Minibinder edits against a Crp/Fnr family regulator

A helical phenylalanine was the landmark of this site, with side chains from two helices of the starting binder gathered around its ring. It belonged to the target, a Crp/Fnr family transcriptional regulator from the Terrabacteria group. All structures and binding effects described here were predicted by computation, not measured.

Target sequence: MSTRRKSPIEIDFTETHMCSINMRLQILGKVPFFAGLTHGDLEEINNLFREHGYEPDEVIYFSGDAATHLFVVADGRIKLMRHSLSGKDVLLDILTSGEFFGSISNVENDSYPDTAQALTQTCVLSISINDFHRILEKYPSVVLKVLEITASRLQAANERFEQLSALPVEGRIANLLIVLSDKFGELNEVGLLIQTPLGREDVAAMTGTTPETASRVMSQFQKDGLIQTGRQWVAIIDRDSLKKIAGLESG

Starting binder sequence: DDDDDFDDDDDDFDIDALLDDFDDDDDLDDDEFEERKERLKAAARALQARVERVKRSGASKKKKKKFAKKAANQMYRLAVAAQKLIGQLFQ

Modelled complex:
Amino acid sequence: MSTRRKSPIEIDFTETHMCSINMRLQILGKVPFFAGLTHGDLEEINNLFREHGYEPDEVIYFSGDAATHLFVVADGRIKLMRHSLSGKDVLLDILTSGEFFGSISNVENDSYPDTAQALTQTCVLSISINDFHRILEKYPSVVLKVLEITASRLQAANERFEQLSALPVEGRIANLLIVLSDKFGELNEVGLLIQTPLGREDVAAMTGTTPETASRVMSQFQKDGLIQTGRQWVAIIDRDSLKKIAGLESG
Amino acid sequence: DDDDDFDDDDDDFDIDALLDDFDDDDDLDDDEFEERKERLKAAARALQARVERVKRSGASKKKKKKFAKKAANQMYRLAVAAQKLIGQLFQ
Repeated sequence: MSTRRKSPIEIDFTETHMCSINMRLQILGKVPFFAGLTHGDLEEINNLFREHGYEPDEVIYFSGDAATHLFVVADGRIKLMRHSLSGKDVLLDILTSGEFFGSISNVENDSYPDTAQALTQTCVLSISINDFHRILEKYPSVVLKVLEITASRLQAANERFEQLSALPVEGRIANLLIVLSDKFGELNEVGLLIQTPLGREDVAAMTGTTPETASRVMSQFQKDGLIQTGRQWVAIIDRDSLKKIAGLESG
Repeated sequence: DDDDDFDDDDDDFDIDALLDDFDDDDDLDDDEFEERKERLKAAARALQARVERVKRSGASKKKKKKFAKKAANQMYRLAVAAQKLIGQLFQ
């Protein structure tokens, strides 16, 4: 029996008053880039930032737009997307609080490599690339954290590329659910819940398949007791079996 | 005071030249795709190894900062290149 449940995702992303100039300093203090900065350092850089709230599905920038700013997610979820040559959207990543997007390059005439779109109601902080580089010149701890974050992002991109190259669609979807659960997973009454909306179109766009195929595979995973899922949510029940399907050995 | 073994030029792998090649169009045949895939993996390993080498080195804080800024940009660009190849897989 396949039963779709109401979304168990409980995080409230709708507090738009949290995306204000009065709250910006507090938000900056939670950004991992700035973990090594004192309160006084944060006050000094605060005026370089601007805050902006986005409703679900609003676009922050399109692929190919002139790259002038770096963005940091203050609260909410951001999708990063590219077009494939077939014209299908590719969902590259779902970002959460503290993650950056946009460009860090100080190259004239650079363009954004992807489209950034709000998945939920979202607050972002923006800074011009020139101002960001001024922060990097003054604060070595920020430089080291940016290096750490970009190194992690590169490793994740390469791992995803390898898995997508090697796996049939069932394995790709299993691998995706493992990766997202490592990033967003929280145990609750339905299992290890991936704490972001995740629809069948998102699964399809992240794994290079159709929503119909993604739905079929997800339904079979639920029938086999590996997951519980509804229209916009997924919880993992049997992580070890998903790892085997993904071609990942235990331990 | 800059006489340590630290050098921010890559010994055997020119990541900037590789990244310039990756700005080509998306029409890769199977052999070109596999070549780019392998070069990307090699570049990522080489850059990560350089980061660890510099991290352990006795280089000055100024030199480590300069290296870290360059490496962060290269890692960002390599990640973009990997994501572009993912898009080509979906064709």

That phenylalanine was target Phe161. The 91-residue binder laid its helix 3 along target Leu147, Leu154 and Phe161, with helix 2 alongside. Each variant was made from, and compared with, the best design so far, called the template.

Variant 1. L78I, in helix 3, sent computed binding sharply down. Leu78 had rested against target Leu154, whereas Ile78 met target Leu147 and the binder sat in a different pose. Isoleucine branches next to the backbone and may have fitted this helical position poorly, though the changed pose made a local cause hard to assign.

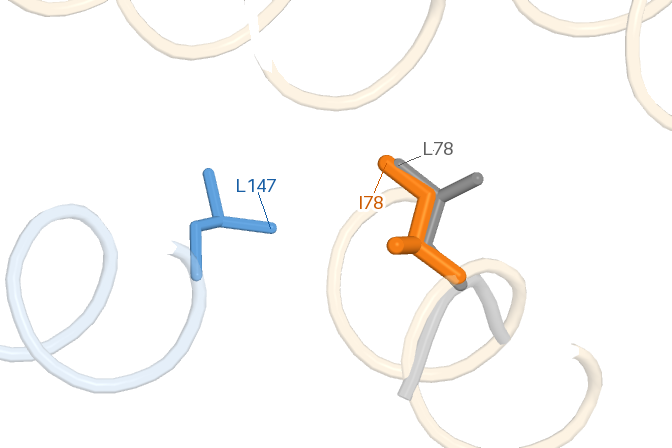
L78I near target Leu147, with the old binder laid onto the new pose, the old side chain in gray, the new one in orange and the target residue in blue. The close-ups each come from a single predicted structure, whose polar contacts are dashed; some don't hold up in repeat predictions, and the text doesn't count them.

Variant 2. With A71V and A79M together in helix 3, computed binding went down. Val71 leaned on target Leu147, which Ala71 had only grazed, and Met79 kept the alanine's partners, target Arg153 and Leu154. Elsewhere, binder Ala72, Ala82 and Leu89 lost contact with target Val146, Ala157 and Ser165, respectively. The added bulk may have propped the helix away from the target, but neither edit was tested alone.

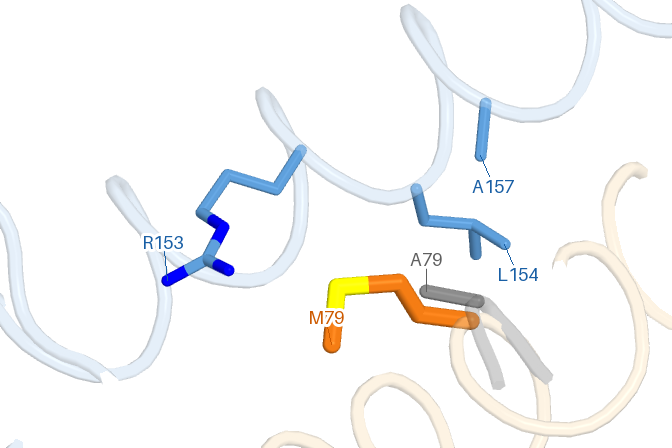
A79M with target Arg153, Leu154 and Ala157.

Variant 3. The loop edit D26E left computed binding about the same. Neither aspartate nor glutamate held a steady contact with the target in this comparison, so lengthening the side chain while keeping its charge probably had little to act on.

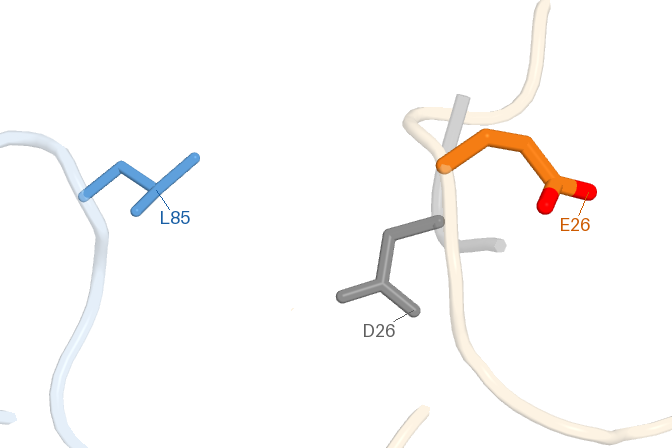
D26E and target Leu85.

Variant 4. Computed binding held level after L40V in helix 2. Leucine and the smaller valine both just brushed target Asn158, which suggested that the interface depended little on this side chain.

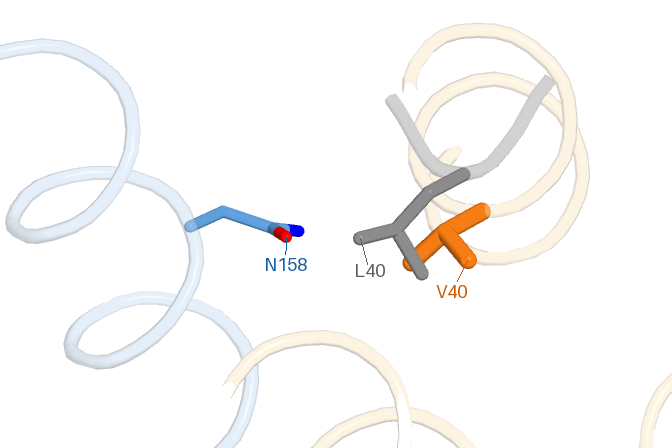
L40V beside target Asn158.

Variant 5. M75E, in helix 3, took computed binding far down. Met75 had lain across target Leu147, Thr150, Ala151 and Leu154. Glu75 kept Thr150 and Leu154 but exchanged the others for target Arg153, with no salt bridge. Binder Lys37 gained a hydrogen bond to target Ser165, and binder Leu47 and Gln48 reached target Leu154 and Ala151. Meanwhile, binder Phe33 left target Phe161, and binder Lys65 lost both target Pro140 and its hydrogen bond to the Glu137 backbone. The likely cost was placing a charged group, which prefers water, on a largely nonpolar patch.

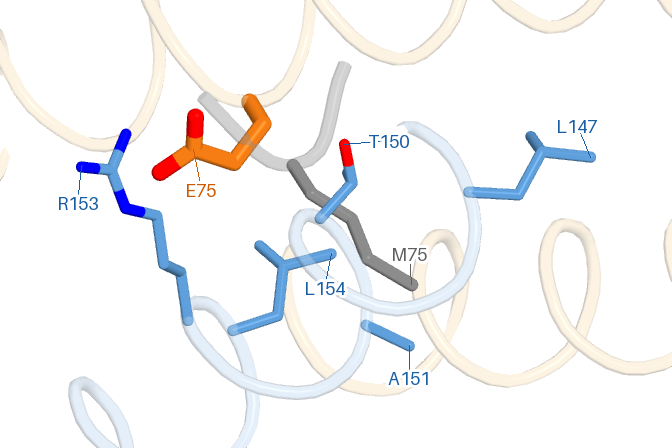
M75E with target Leu147, Thr150, Ala151, Arg153 and Leu154.

Variant 6. Pairing L85M with L89V, late in helix 3, made no real difference to computed binding. Both new side chains stayed on target Phe161, although the shorter Val89 no longer reached target Leu164 or Ser165. Keeping nonpolar cover on the ring may have been enough, unless the edits offset each other.

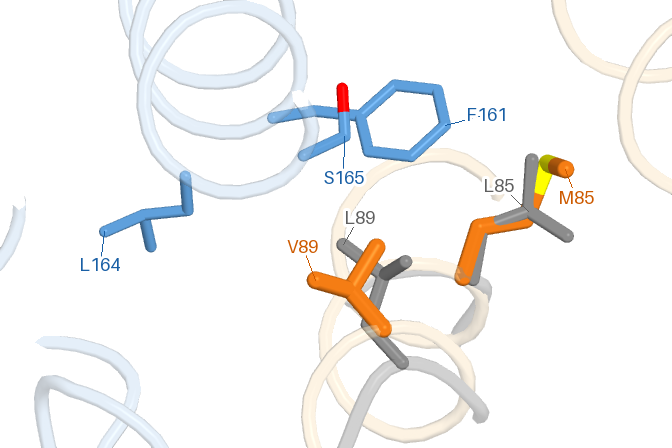
L85M and L89V with target Phe161, Leu164 and Ser165.

Variant 7. After K84R in helix 3, computed binding was essentially unchanged. Arginine lay against target Arg82 as lysine had, with their positive charges close together, and binder Leu89 lost contact with target Phe161. Exchanging one basic side chain for another presumably gave the target arginine no better partner.

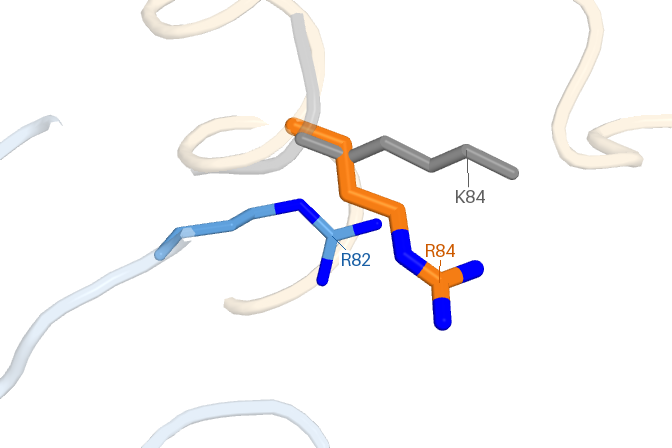
K84R beside target Arg82.

Variant 8. A44H, in helix 2, moved computed binding up. Ala44 had touched only target Leu154. Histidine kept that contact, extended to target Gln155 and formed a hydrogen bond with target Asn158, while binder Met75 slipped off target Leu147. A ring that can both pack and hydrogen-bond seemed well suited to this border between nonpolar and polar surface. This variant replaced the starting design as the template.

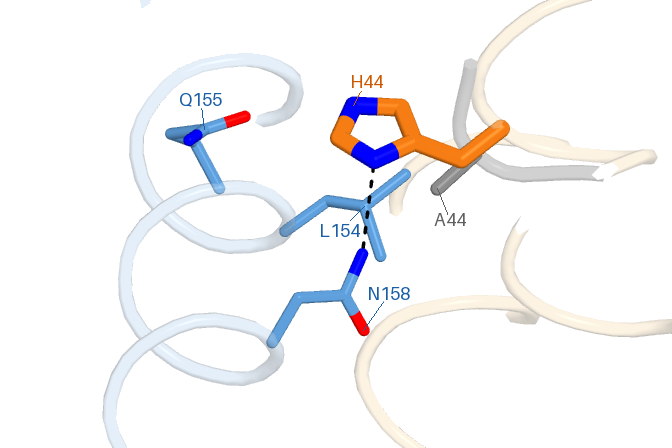
A44H with target Leu154, Gln155 and Asn158.

Variant 9. Computed binding stayed about where it was with K84W in helix 3. Tryptophan kept the contact with target Arg82 and removed the pairing of like charges, while binder Tyr76 gained contacts with target Phe100 and Thr150. These changes looked favorable, so the contacts did not explain the flat result. The template kept Lys84.

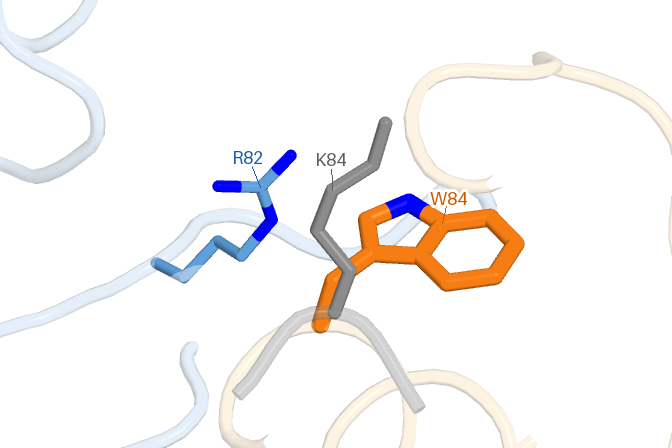
K84W beside target Arg82.

Variant 10. When M75Y and G87V were combined in helix 3, computed binding went up. Tyr75 retained the methionine's contacts with target Thr150, Ala151 and Leu154 and recovered Leu147. Gly87 had scarcely reached target Val90, whereas Val87 settled against it and target Arg82 and Ser84, all on strands. Binder Tyr76 also picked up target Ser103, and binder Gln91 met target Ser84. Both edits plausibly filled space at the interface, and their contributions could not be separated. They joined His44 in the new template.

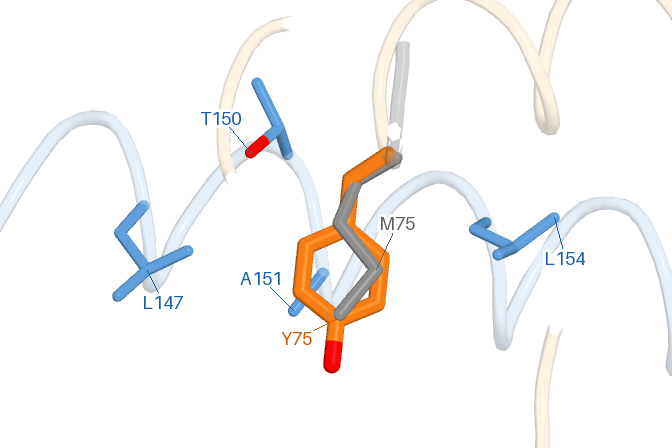
M75Y with target Leu147, Thr150, Ala151 and Leu154.

Variant 11. A82N, in helix 3, brought no appreciable change in computed binding. Asparagine stayed against target Ala157 and added a hydrogen bond to target Asn158, while binder Lys84 lost contact with target Arg82. An amide gives up bonds to water on entering an interface, which may have cancelled the gain. Ala82 was retained.

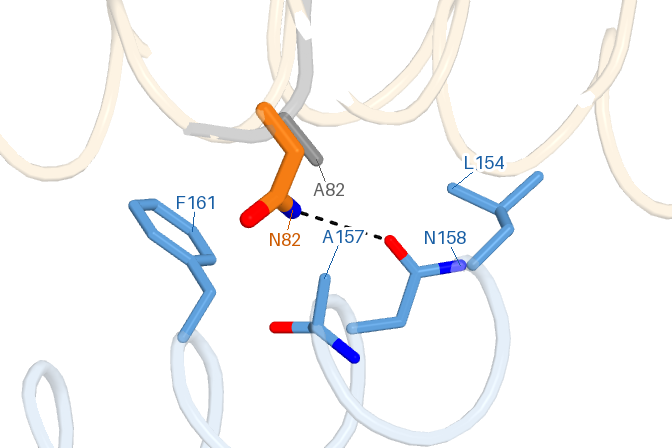
A82N with target Leu154, Ala157, Asn158 and Phe161.

Variant 12. L40H in helix 2 and N73I in helix 3 together left computed binding level. His40 skimmed target Asn158, as leucine had, and also Leu154. Ile73 kept the asparagine's faint contacts with target Ile104 and Ser105 and added an equally faint one with His133. Both positions appeared too peripheral for these changes in polarity to matter.

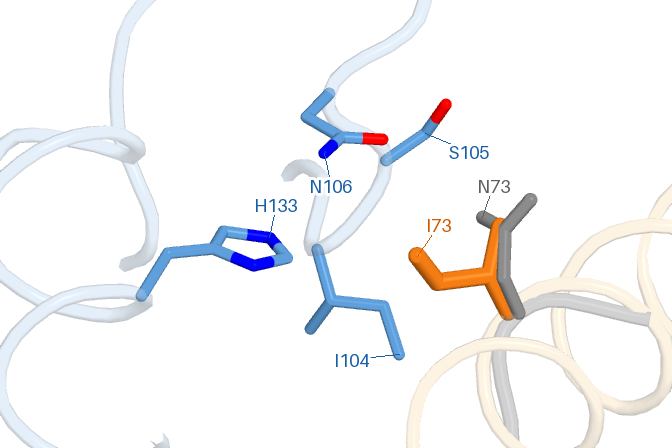
N73I with target Ile104, Ser105, Asn106 and His133.

Variant 13. With K41F in helix 2, computed binding remained much the same. Lys41 had formed a salt bridge with target Glu162 in the starting design but hardly met it in this template. Phenylalanine pressed against target Asn158, Phe161 and Glu162, while binder Leu89 came off Phe161. One contact with the target ring may simply have replaced another.

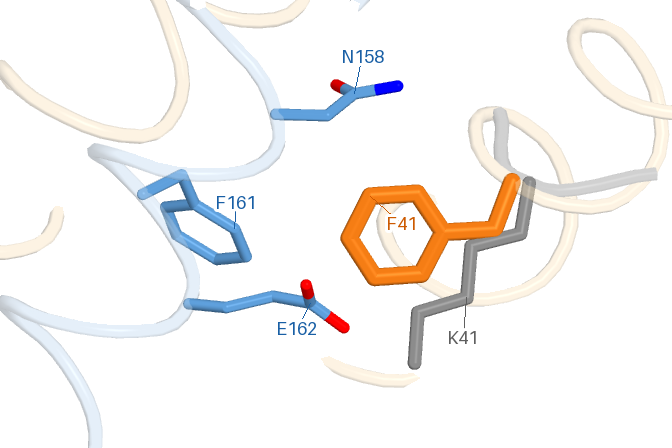
K41F with target Asn158, Phe161 and Glu162.

Variant 14. Q91N, at the binder's C-terminus, moved computed binding neither clearly up nor down. Gln91 had rested on target Ser84 and Leu85. The shorter asparagine kept only that leucine and hydrogen-bonded to its backbone. Binder Phe90 gained target Ala205 but lost Leu164 and Met206, and binder Lys84 parted from target Arg82. The gains and losses apparently balanced.

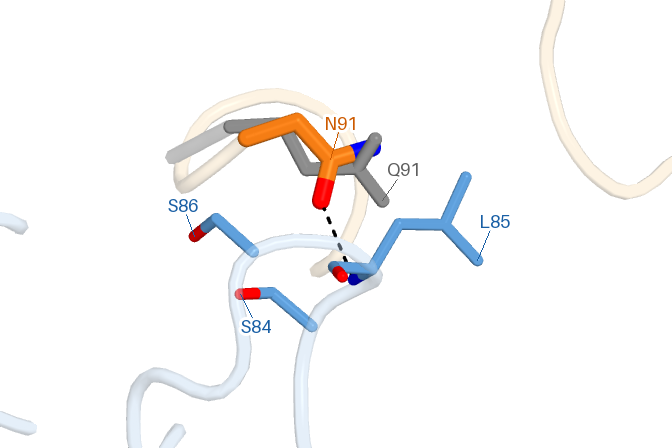
Q91N with target Ser84, Leu85 and Ser86.

The best design was variant 10, which carried A44H, M75Y and G87V. Its computed binding was far above that of the starting design, and its interface was predicted with confidence.

Final binder sequence: DDDDDFDDDDDDFDIDALLDDFDDDDDLDDDEFEERKERLKAAHRALQARVERVKRSGASKKKKKKFAKKAANQYYRLAVAAQKLIVQLFQ

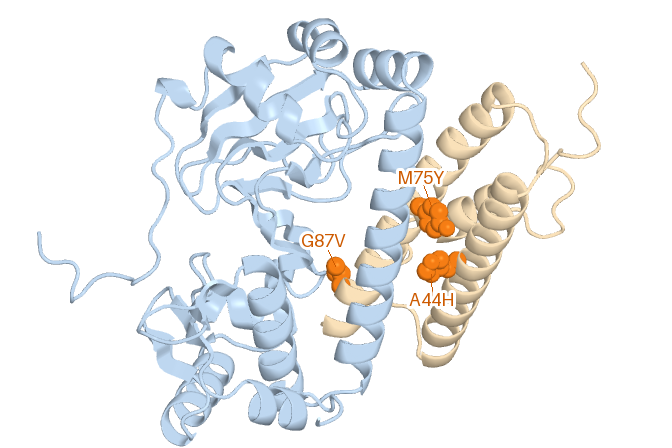
The whole final complex, with the target in pale blue, the binder in pale orange and the side chains changed by A44H, M75Y and G87V as orange spheres.

The predictions favored a binder that covered the nonpolar face of the target helix. Binder Tyr75 spanned the patch from target Leu147 to Leu154, with binder Leu78 and the small Ala79 also on Leu154. Binder Phe33, Lys37, Leu85, Ile86 and Leu89 surrounded target Phe161. At the polar border, histidine was preferred to alanine at binder position 44, where it bonded to target Asn158. Valine at binder position 87, facing the target strands, was favored in combination with Tyr75. Binder Lys65 and Tyr76 hydrogen-bonded to the target backbone at Glu137 and Gly102, and binder Phe90 sat among target Val90, Leu164 and Met206, though no edit tested these binder residues.

The predictions disfavored a negative charge at binder position 75, isoleucine at 78, and added bulk at 71 and 79 together. They were indifferent to the edits tried at 26, 40, 41, 73, 82, 84, 85, 89 and 91, even those that added a hydrogen bond. Overall, they favored keeping the nonpolar center intact and extending it with side chains that reached neighboring target surface.